User: The target is a PDZ domain-containing protein, and the binder is a small helical protein.
Target sequence: MDSFKVVLEGPAPWGFRLQGGKDFNVPLSISRLTPGGKAAQAGVSVGDWVLSIDGENAGGLTHIEAQNKIRACGERLSLGLSRAQPPQSKPQKLH
Starting binder sequence: SMSLYERMVEFIVKVMRKVAKKDPSALPFIEEFKELAKRVLDEGSEEAKRELLELAERVERRLRRHRGDKDLKNLLQYIRLAAGRTPEL

Co-folded model of the target and the binder:
């Protein structure tokens, strides 16, 4: 499991959307990227798990709490991310 | 095992029940929500997604005297999430 950190320079928008959260008992992850946005330019991928927000563990946050924590960031947003399964390494079925 | 969407639906129904305990006029919305969510889950219905957004508006109007209530505020956001509406951050 690859764990890495991206730092996005403000102001918002950071250029991504979330899915999951503690309320749904599913890991918090990146659901969409704004094309050409800050997160996309920083190398964030759809499906990345969000492990931390500004250095604080995100594993216990509800979906709404995570949104609010990110919205409270002003000049910089630091995301700890994990990418467990790169989708491009598998052969694709033909026909 | 339950999909993310199914888990979200179960959670939203729980929130709707909390709201309905405060104001029973919310009760009929629970069955309407479940029917629409099933159409989204089973078919990916774009019409059902639009109807969920309209449901959120109707819930907000019916319960406007509870404006500011935390459970109602959360419920409206969660119904929109079930309709595929997530905010850009």
Both the structures and the binding outcomes discussed here are computed, not measured, and may be wrong. First, L4G. L4 sits in the binder's first helix and packs against the target's Q19, F24 and V26. Is the L4G mutant a better binder than the current lead, which for now is the starting design?

Model: No, it's predicted to be a poorer binder. The model gives no reliable placement for G4, so its contacts can't be read. Glycine has no side chain, which probably leaves nothing to cover those target residues. The lead keeps L4.

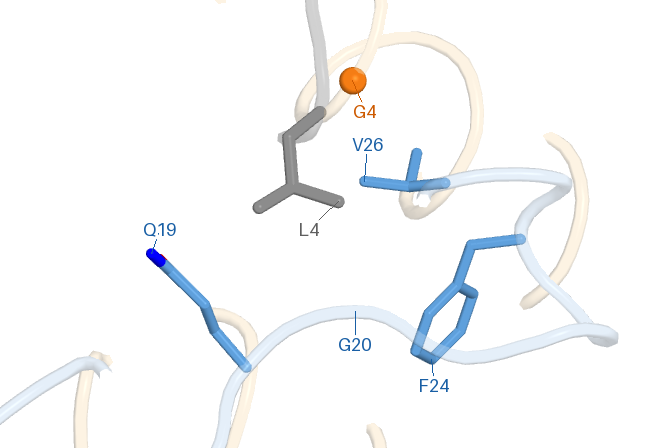
L4G, with the old side chain gray, the new one orange and the target's Q19, G20, F24 and V26 blue. Here and below, any dashes link polar atoms that lie close in one sampled model; some don't hold up in repeat predictions, and the text doesn't count them.

User: Now the binder's last residue, L89. Its backbone hydrogen-bonds with the backbone of the target's W14, G15 and F16, and its side chain packs on F16, L18, Q67, I70 and R71. In the computational model, does L89V tighten or loosen the complex?

Model: It loosens the modelled complex. V89 isn't placed with confidence either, so the lost contacts can't be listed. Valine is smaller than leucine and likely fills this pocket less well. L89 stays.

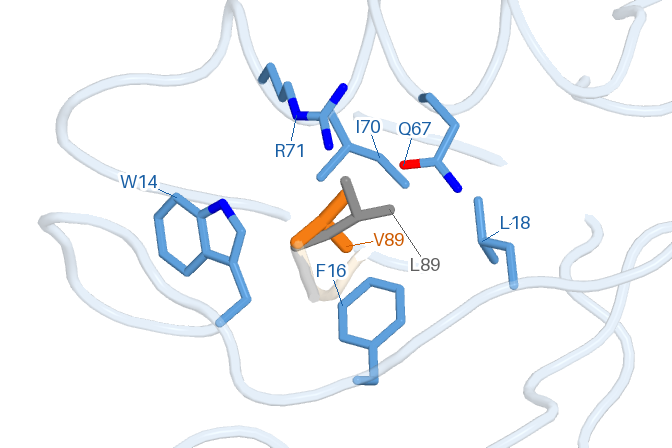
L89V at the binder's C-terminus, beside the target's W14, F16, L18, Q67, I70 and R71.

User: What about a larger residue at the same place? Is the interaction with the target likely to be reinforced by L89Y?

Model: Yes, the prediction is that it's reinforced. Y89 keeps the backbone hydrogen bonds and all of leucine's packing, and adds a hydrogen bond to the target's Q67. Nearby, the binder's T86 gains a further hydrogen bond to R17, while L81 loses F24, P87 loses Q67 and E88 loses P13. A side chain that is both aromatic and polar seems to suit this mixed pocket. L89Y becomes part of the current lead.

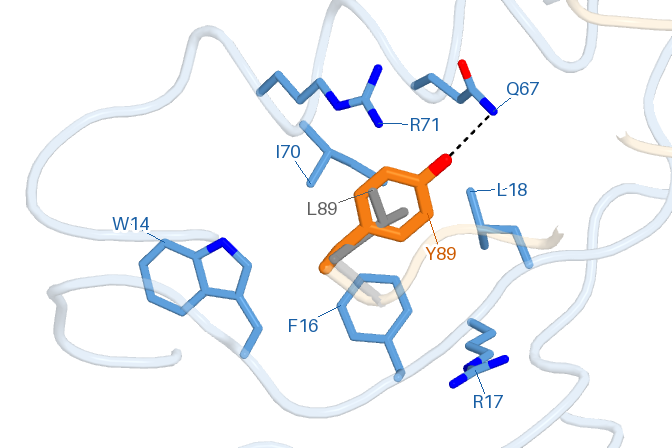
L89Y, shown with the target's W14, F16, R17, L18, Q67, I70 and R71.

User: Back to L4, still packed on the target's Q19, F24 and V26. Is the L4V mutant a better binder than the current lead?

Model: No, it's predicted to be a far poorer binder. V4 still packs on V26 but no longer on Q19 or F24. The shorter side chain probably can't cover the same surface. L4 stays.

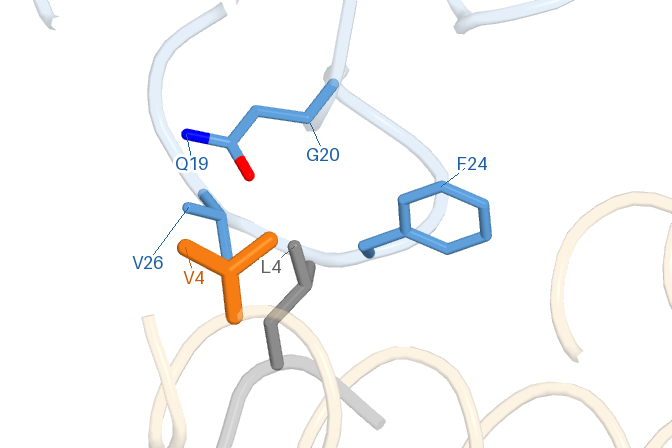
L4V in the binder's first helix, near the target's Q19, G20, F24 and V26.

User: Next, Q77 in the binder's fourth helix, which packs on the target's I64. Does Q77E tighten or loosen the modelled complex?

Model: It tightens it, and by a large margin in the prediction. E77 keeps the packing on I64 and gains a hydrogen bond to the target's Q67. The two side chains are nearly the same size, so the new bond, or the negative charge, is the likelier source of the gain. Q77E is carried forward.

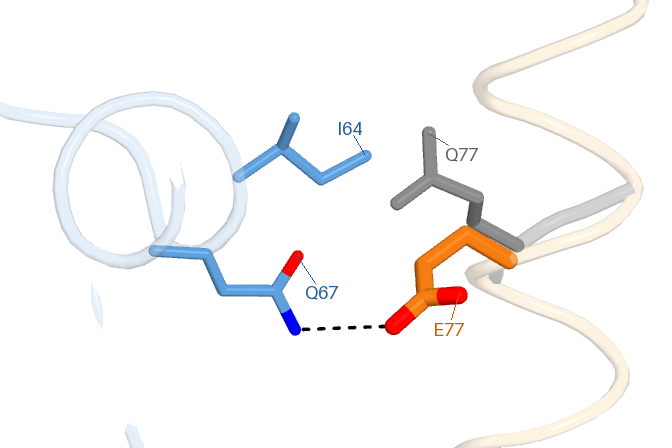
Q77E in the binder's fourth helix, facing the target's I64 and Q67.

User: With E77 in place, I'd like to revisit position 89. Y89 has its backbone hydrogen bonds to W14, G15 and F16, its packing on F16, L18, Q67, I70 and R71, and its hydrogen bond to Q67. Is binding likely to be reinforced by Y89L?

Model: No, it's likely to be strongly undermined, according to the model. L89 keeps the backbone bonds and most of the packing, but loses R71 and the hydrogen bond to Q67. E77 also loses its bond to Q67, and T86 loses one to R17. L81 regains F24 and P87 regains Q67, which evidently doesn't compensate. Tyrosine's polar group may help hold this whole corner together. Y89 stays.

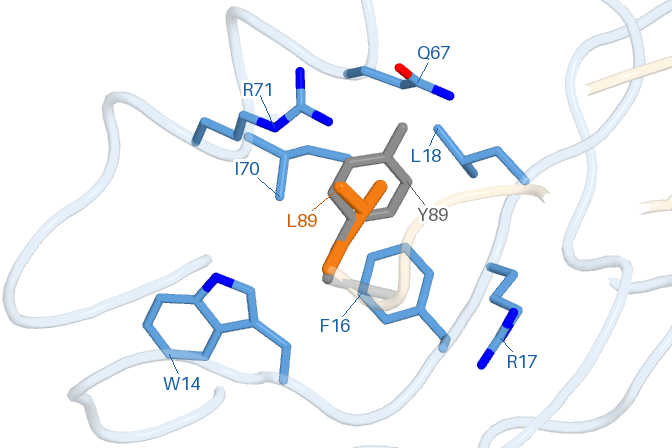
Y89L at the binder's C-terminus, with the target's W14, F16, R17, L18, Q67, I70 and R71.

User: R7, in the first helix, makes only slight contact with the target's F24, N25 and V26. Is the R7Q mutant a better binder than the current lead?

Model: No, the prediction is a far poorer binder. Q7 makes the same slight contacts, so they don't explain the drop. The edit does remove a positive charge, which may matter here. R7 stays.

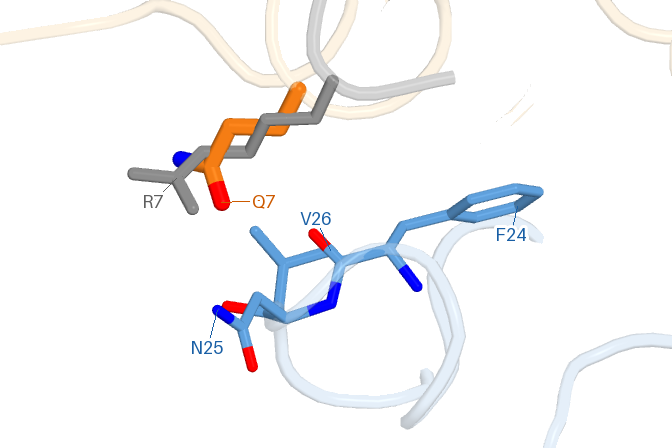
R7Q in the binder's first helix, near the target's F24, N25 and V26.

User: Y89 again, with the same contacts as before. Does exchanging it for a bigger aromatic, Y89W, tighten or loosen the complex in the model?

Model: It loosens it. W89 keeps the backbone hydrogen bonds and the packing, and E88 picks up the target's P13, but the hydrogen bond to Q67 is gone. That missing bond is a plausible reason: an aromatic ring alone doesn't seem to be enough. Y89 remains.

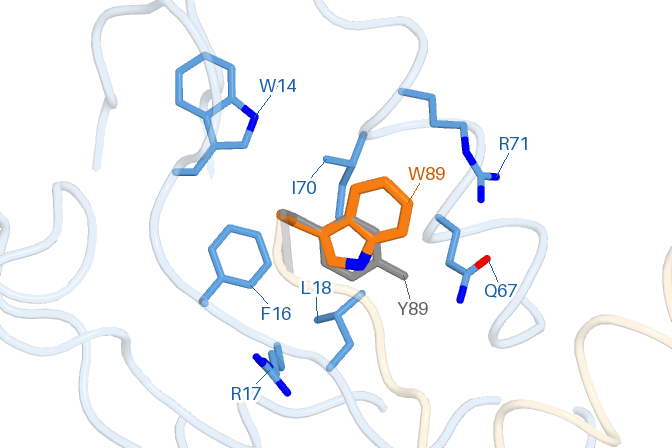
Y89W, drawn with the target's W14, F16, R17, L18, Q67, I70 and R71.

User: Then a polar side chain without the ring: is the interaction likely to be reinforced by Y89Q, which replaces the same set of contacts?

Model: No, it's likely undermined, and the predicted loss is large. Q89 has no dependable position in the model, so its contacts are unknown. Glutamine lacks the ring that packs among these target residues, which probably costs a good deal. Y89 stays.

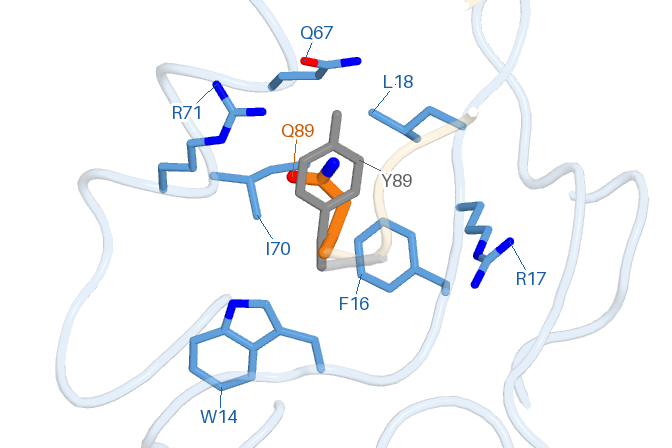
Y89Q, beside the target's W14, F16, R17, L18, Q67, I70 and R71.

User: F11, further along the first helix, packs on the target's D23 and F24. Is the F11M mutant a better binder than the current lead?

Model: No, it's predicted to be a far poorer binder. M11 still packs on F24 but loses D23. Around it, R7 gains packing on V26 while L4 loses it. The loss of a flat aromatic ring may be what hurts. F11 stays.

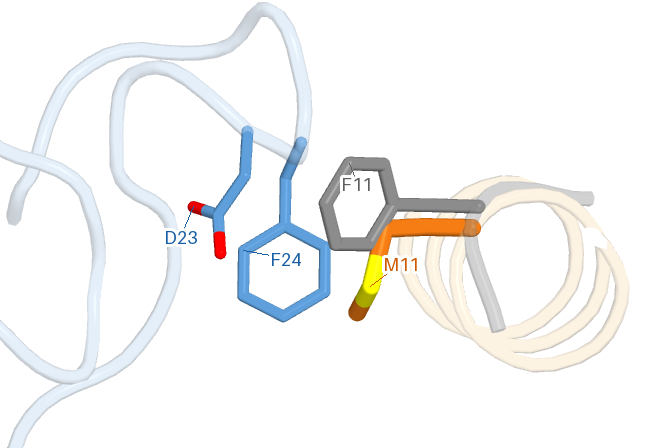
F11M in the binder's first helix, against the target's D23 and F24.

User: P87, in the C-terminal tail, only grazes the target's F16, R17, Q67 and R71. Does P87I tighten or loosen the modelled complex?

Model: It loosens it greatly. I87 grazes the same four residues, but the neighbors change: E77 loses its hydrogen bond to Q67 and E88 loses its packing on G15, while L81 gains F24. Proline is unusually rigid, so replacing it may disturb how the tail is held. P87 stays.

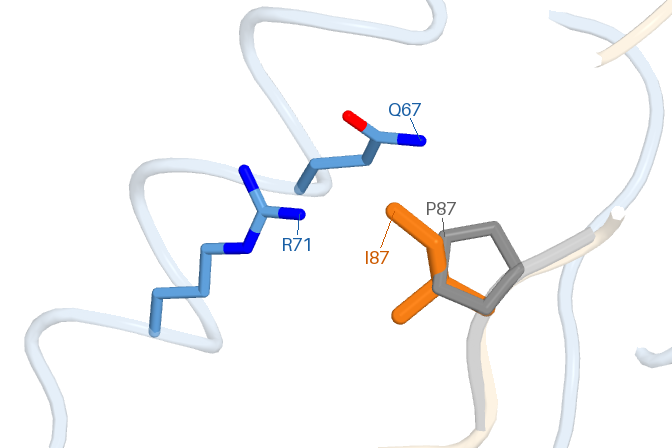
P87I in the binder's C-terminal tail, near the target's Q67 and R71.

User: L81, in the fourth helix, packs on the target's H63 in the current lead. Is the interaction likely to be reinforced by L81G?

Model: No, the model expects it to be badly undermined. G81 can't be placed reliably, so no new contacts can be described. Removing the whole side chain likely gives up the greasy cover over H63. L81 stays.

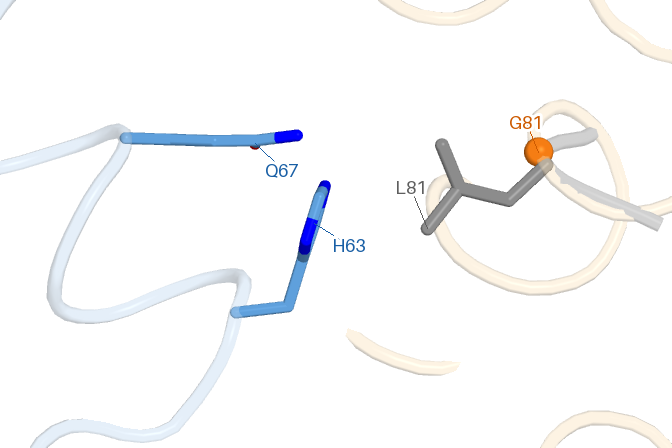
L81G in the binder's fourth helix, near the target's H63 and Q67.

User: R7 once more, with its light touch on F24, N25 and V26. Is the R7A mutant a better binder than the current lead?

Model: No, it's predicted to be far poorer. A7 grazes only F24. Those contacts were slight to begin with, so they hardly account for so large a drop. Like R7Q, this edit removes the positive charge, which fits both results but isn't proven by them. R7 stays.

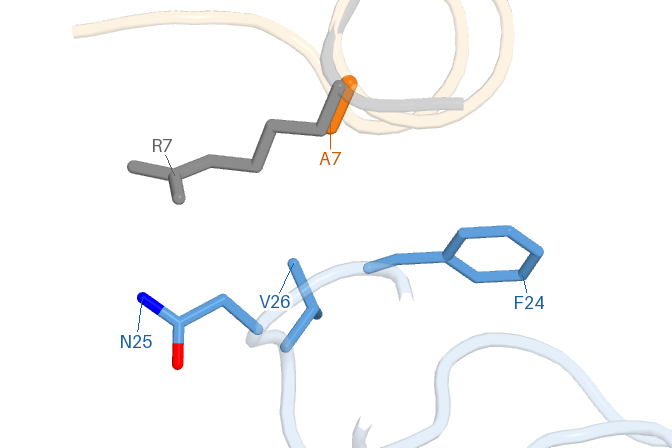
R7A in the binder's first helix, with the target's F24, N25 and V26.

User: At position 11, where F11 packs on D23 and F24, does F11Y tighten or loosen the complex in the model?

Model: Neither; the modelled complex is about as strong as before. Y11 packs on the same two target residues and shows no new hydrogen bond. Keeping the aromatic ring probably keeps what F11 offered. With no predicted gain, the lead retains F11.

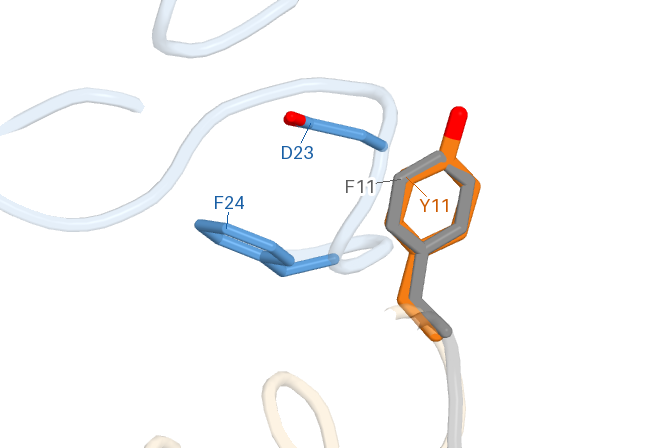
F11Y in the binder's first helix, packed near the target's D23 and F24.

User: E88, next to the C-terminus, packs on the target's G15 and hydrogen-bonds to T34. Is the interaction likely to be reinforced by E88F?

Model: No, it's likely undermined, by prediction. F88 packs on G15, R17 and T34, so it touches more of the target, yet the hydrogen bond to T34 disappears, as does the one from T86's backbone to R17. Phenylalanine can't replace glutamate's polar, charged group, and the added packing seems not to make up for it. E88 stays.

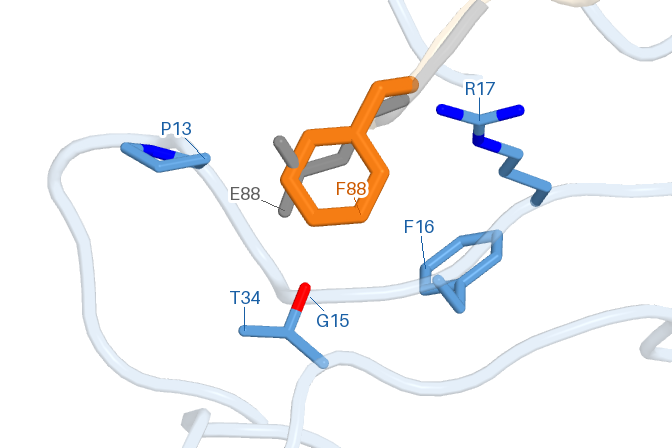
E88F in the binder's tail, with the target's P13, G15, F16, R17 and T34.

User: E77 now packs on the target's I64 and hydrogen-bonds to Q67. Is the E77T mutant a better binder than the current lead?

Model: No, the model predicts a far poorer binder. T77 still packs on I64, but the bond to Q67 is lost. Threonine is shorter and uncharged, so it probably can't do glutamate's job. E77 stays.

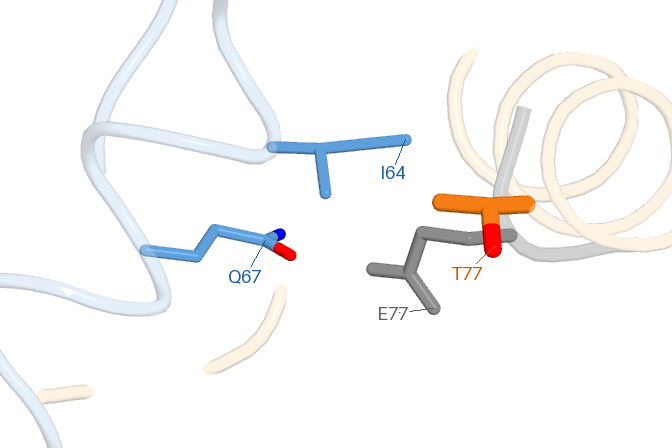
E77T in the binder's fourth helix, beside the target's I64 and Q67.

User: Position 11 again, with F11 on D23 and F24. Does F11H tighten or loosen the modelled complex?

Model: It tightens it. H11 still packs on D23 and F24, and its side chain adds a hydrogen bond to the backbone of D23. L4 loses its packing on V26, apparently a tolerable cost. Histidine combines an aromatic ring with polar character, which likely suits this spot. F11H joins the lead.

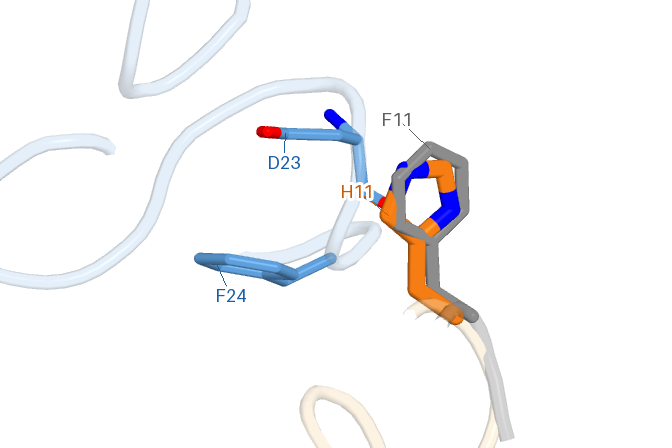
F11H in the binder's first helix, facing the target's D23 and F24.

User: Which design is the best overall, and how does it compare with the start?

Model: The best is the starting design with F11H/Q77E/L89Y, predicted to bind far better than the start.
Final binder sequence: SMSLYERMVEHIVKVMRKVAKKDPSALPFIEEFKELAKRVLDEGSEEAKRELLELAERVERRLRRHRGDKDLKNLLEYIRLAAGRTPEY

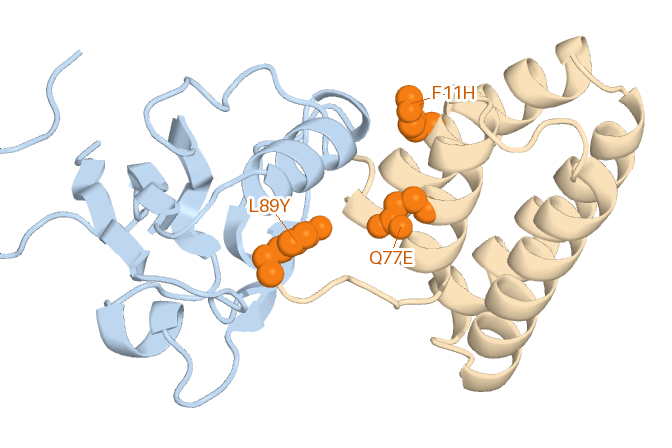
The whole final complex, with the target pale blue, the binder pale orange and the side chains that differ from the start as orange spheres.

User: So what does this target want from a binder?

Model: The predictions favor a C-terminal tail anchored in the target's groove, with two helices covering the surface beside it.

At the binder's position 89, they favor tyrosine: an aromatic ring to pack around F16, L18, I70 and R71, plus a polar group for Q67. Leucine, valine, tryptophan and glutamine all fare worse. At 77, glutamate is preferred, packing on I64 and bonding to Q67; glutamine and threonine fall well short.

At 11, they favor an aromatic ring against D23 and F24. Histidine, with its added hydrogen bond, comes out ahead of phenylalanine, tyrosine only matches phenylalanine, and methionine is much worse.

Leucine is the best residue tried at 4, where glycine and valine both lose, and at 81, where only glycine was tried. Arginine is worth keeping at 7, perhaps for its charge, though the contacts don't settle why. In the tail, proline at 87 and glutamate at 88 each beat the one replacement tried.

M8, N74, Y78 and T86 also touch the target but were never varied, so their importance is untested.

What to avoid, on these predictions, is trimming the greasy side chains at 4 and 81, giving up the polar partners of Q67, or trading E88's hydrogen bond for extra packing.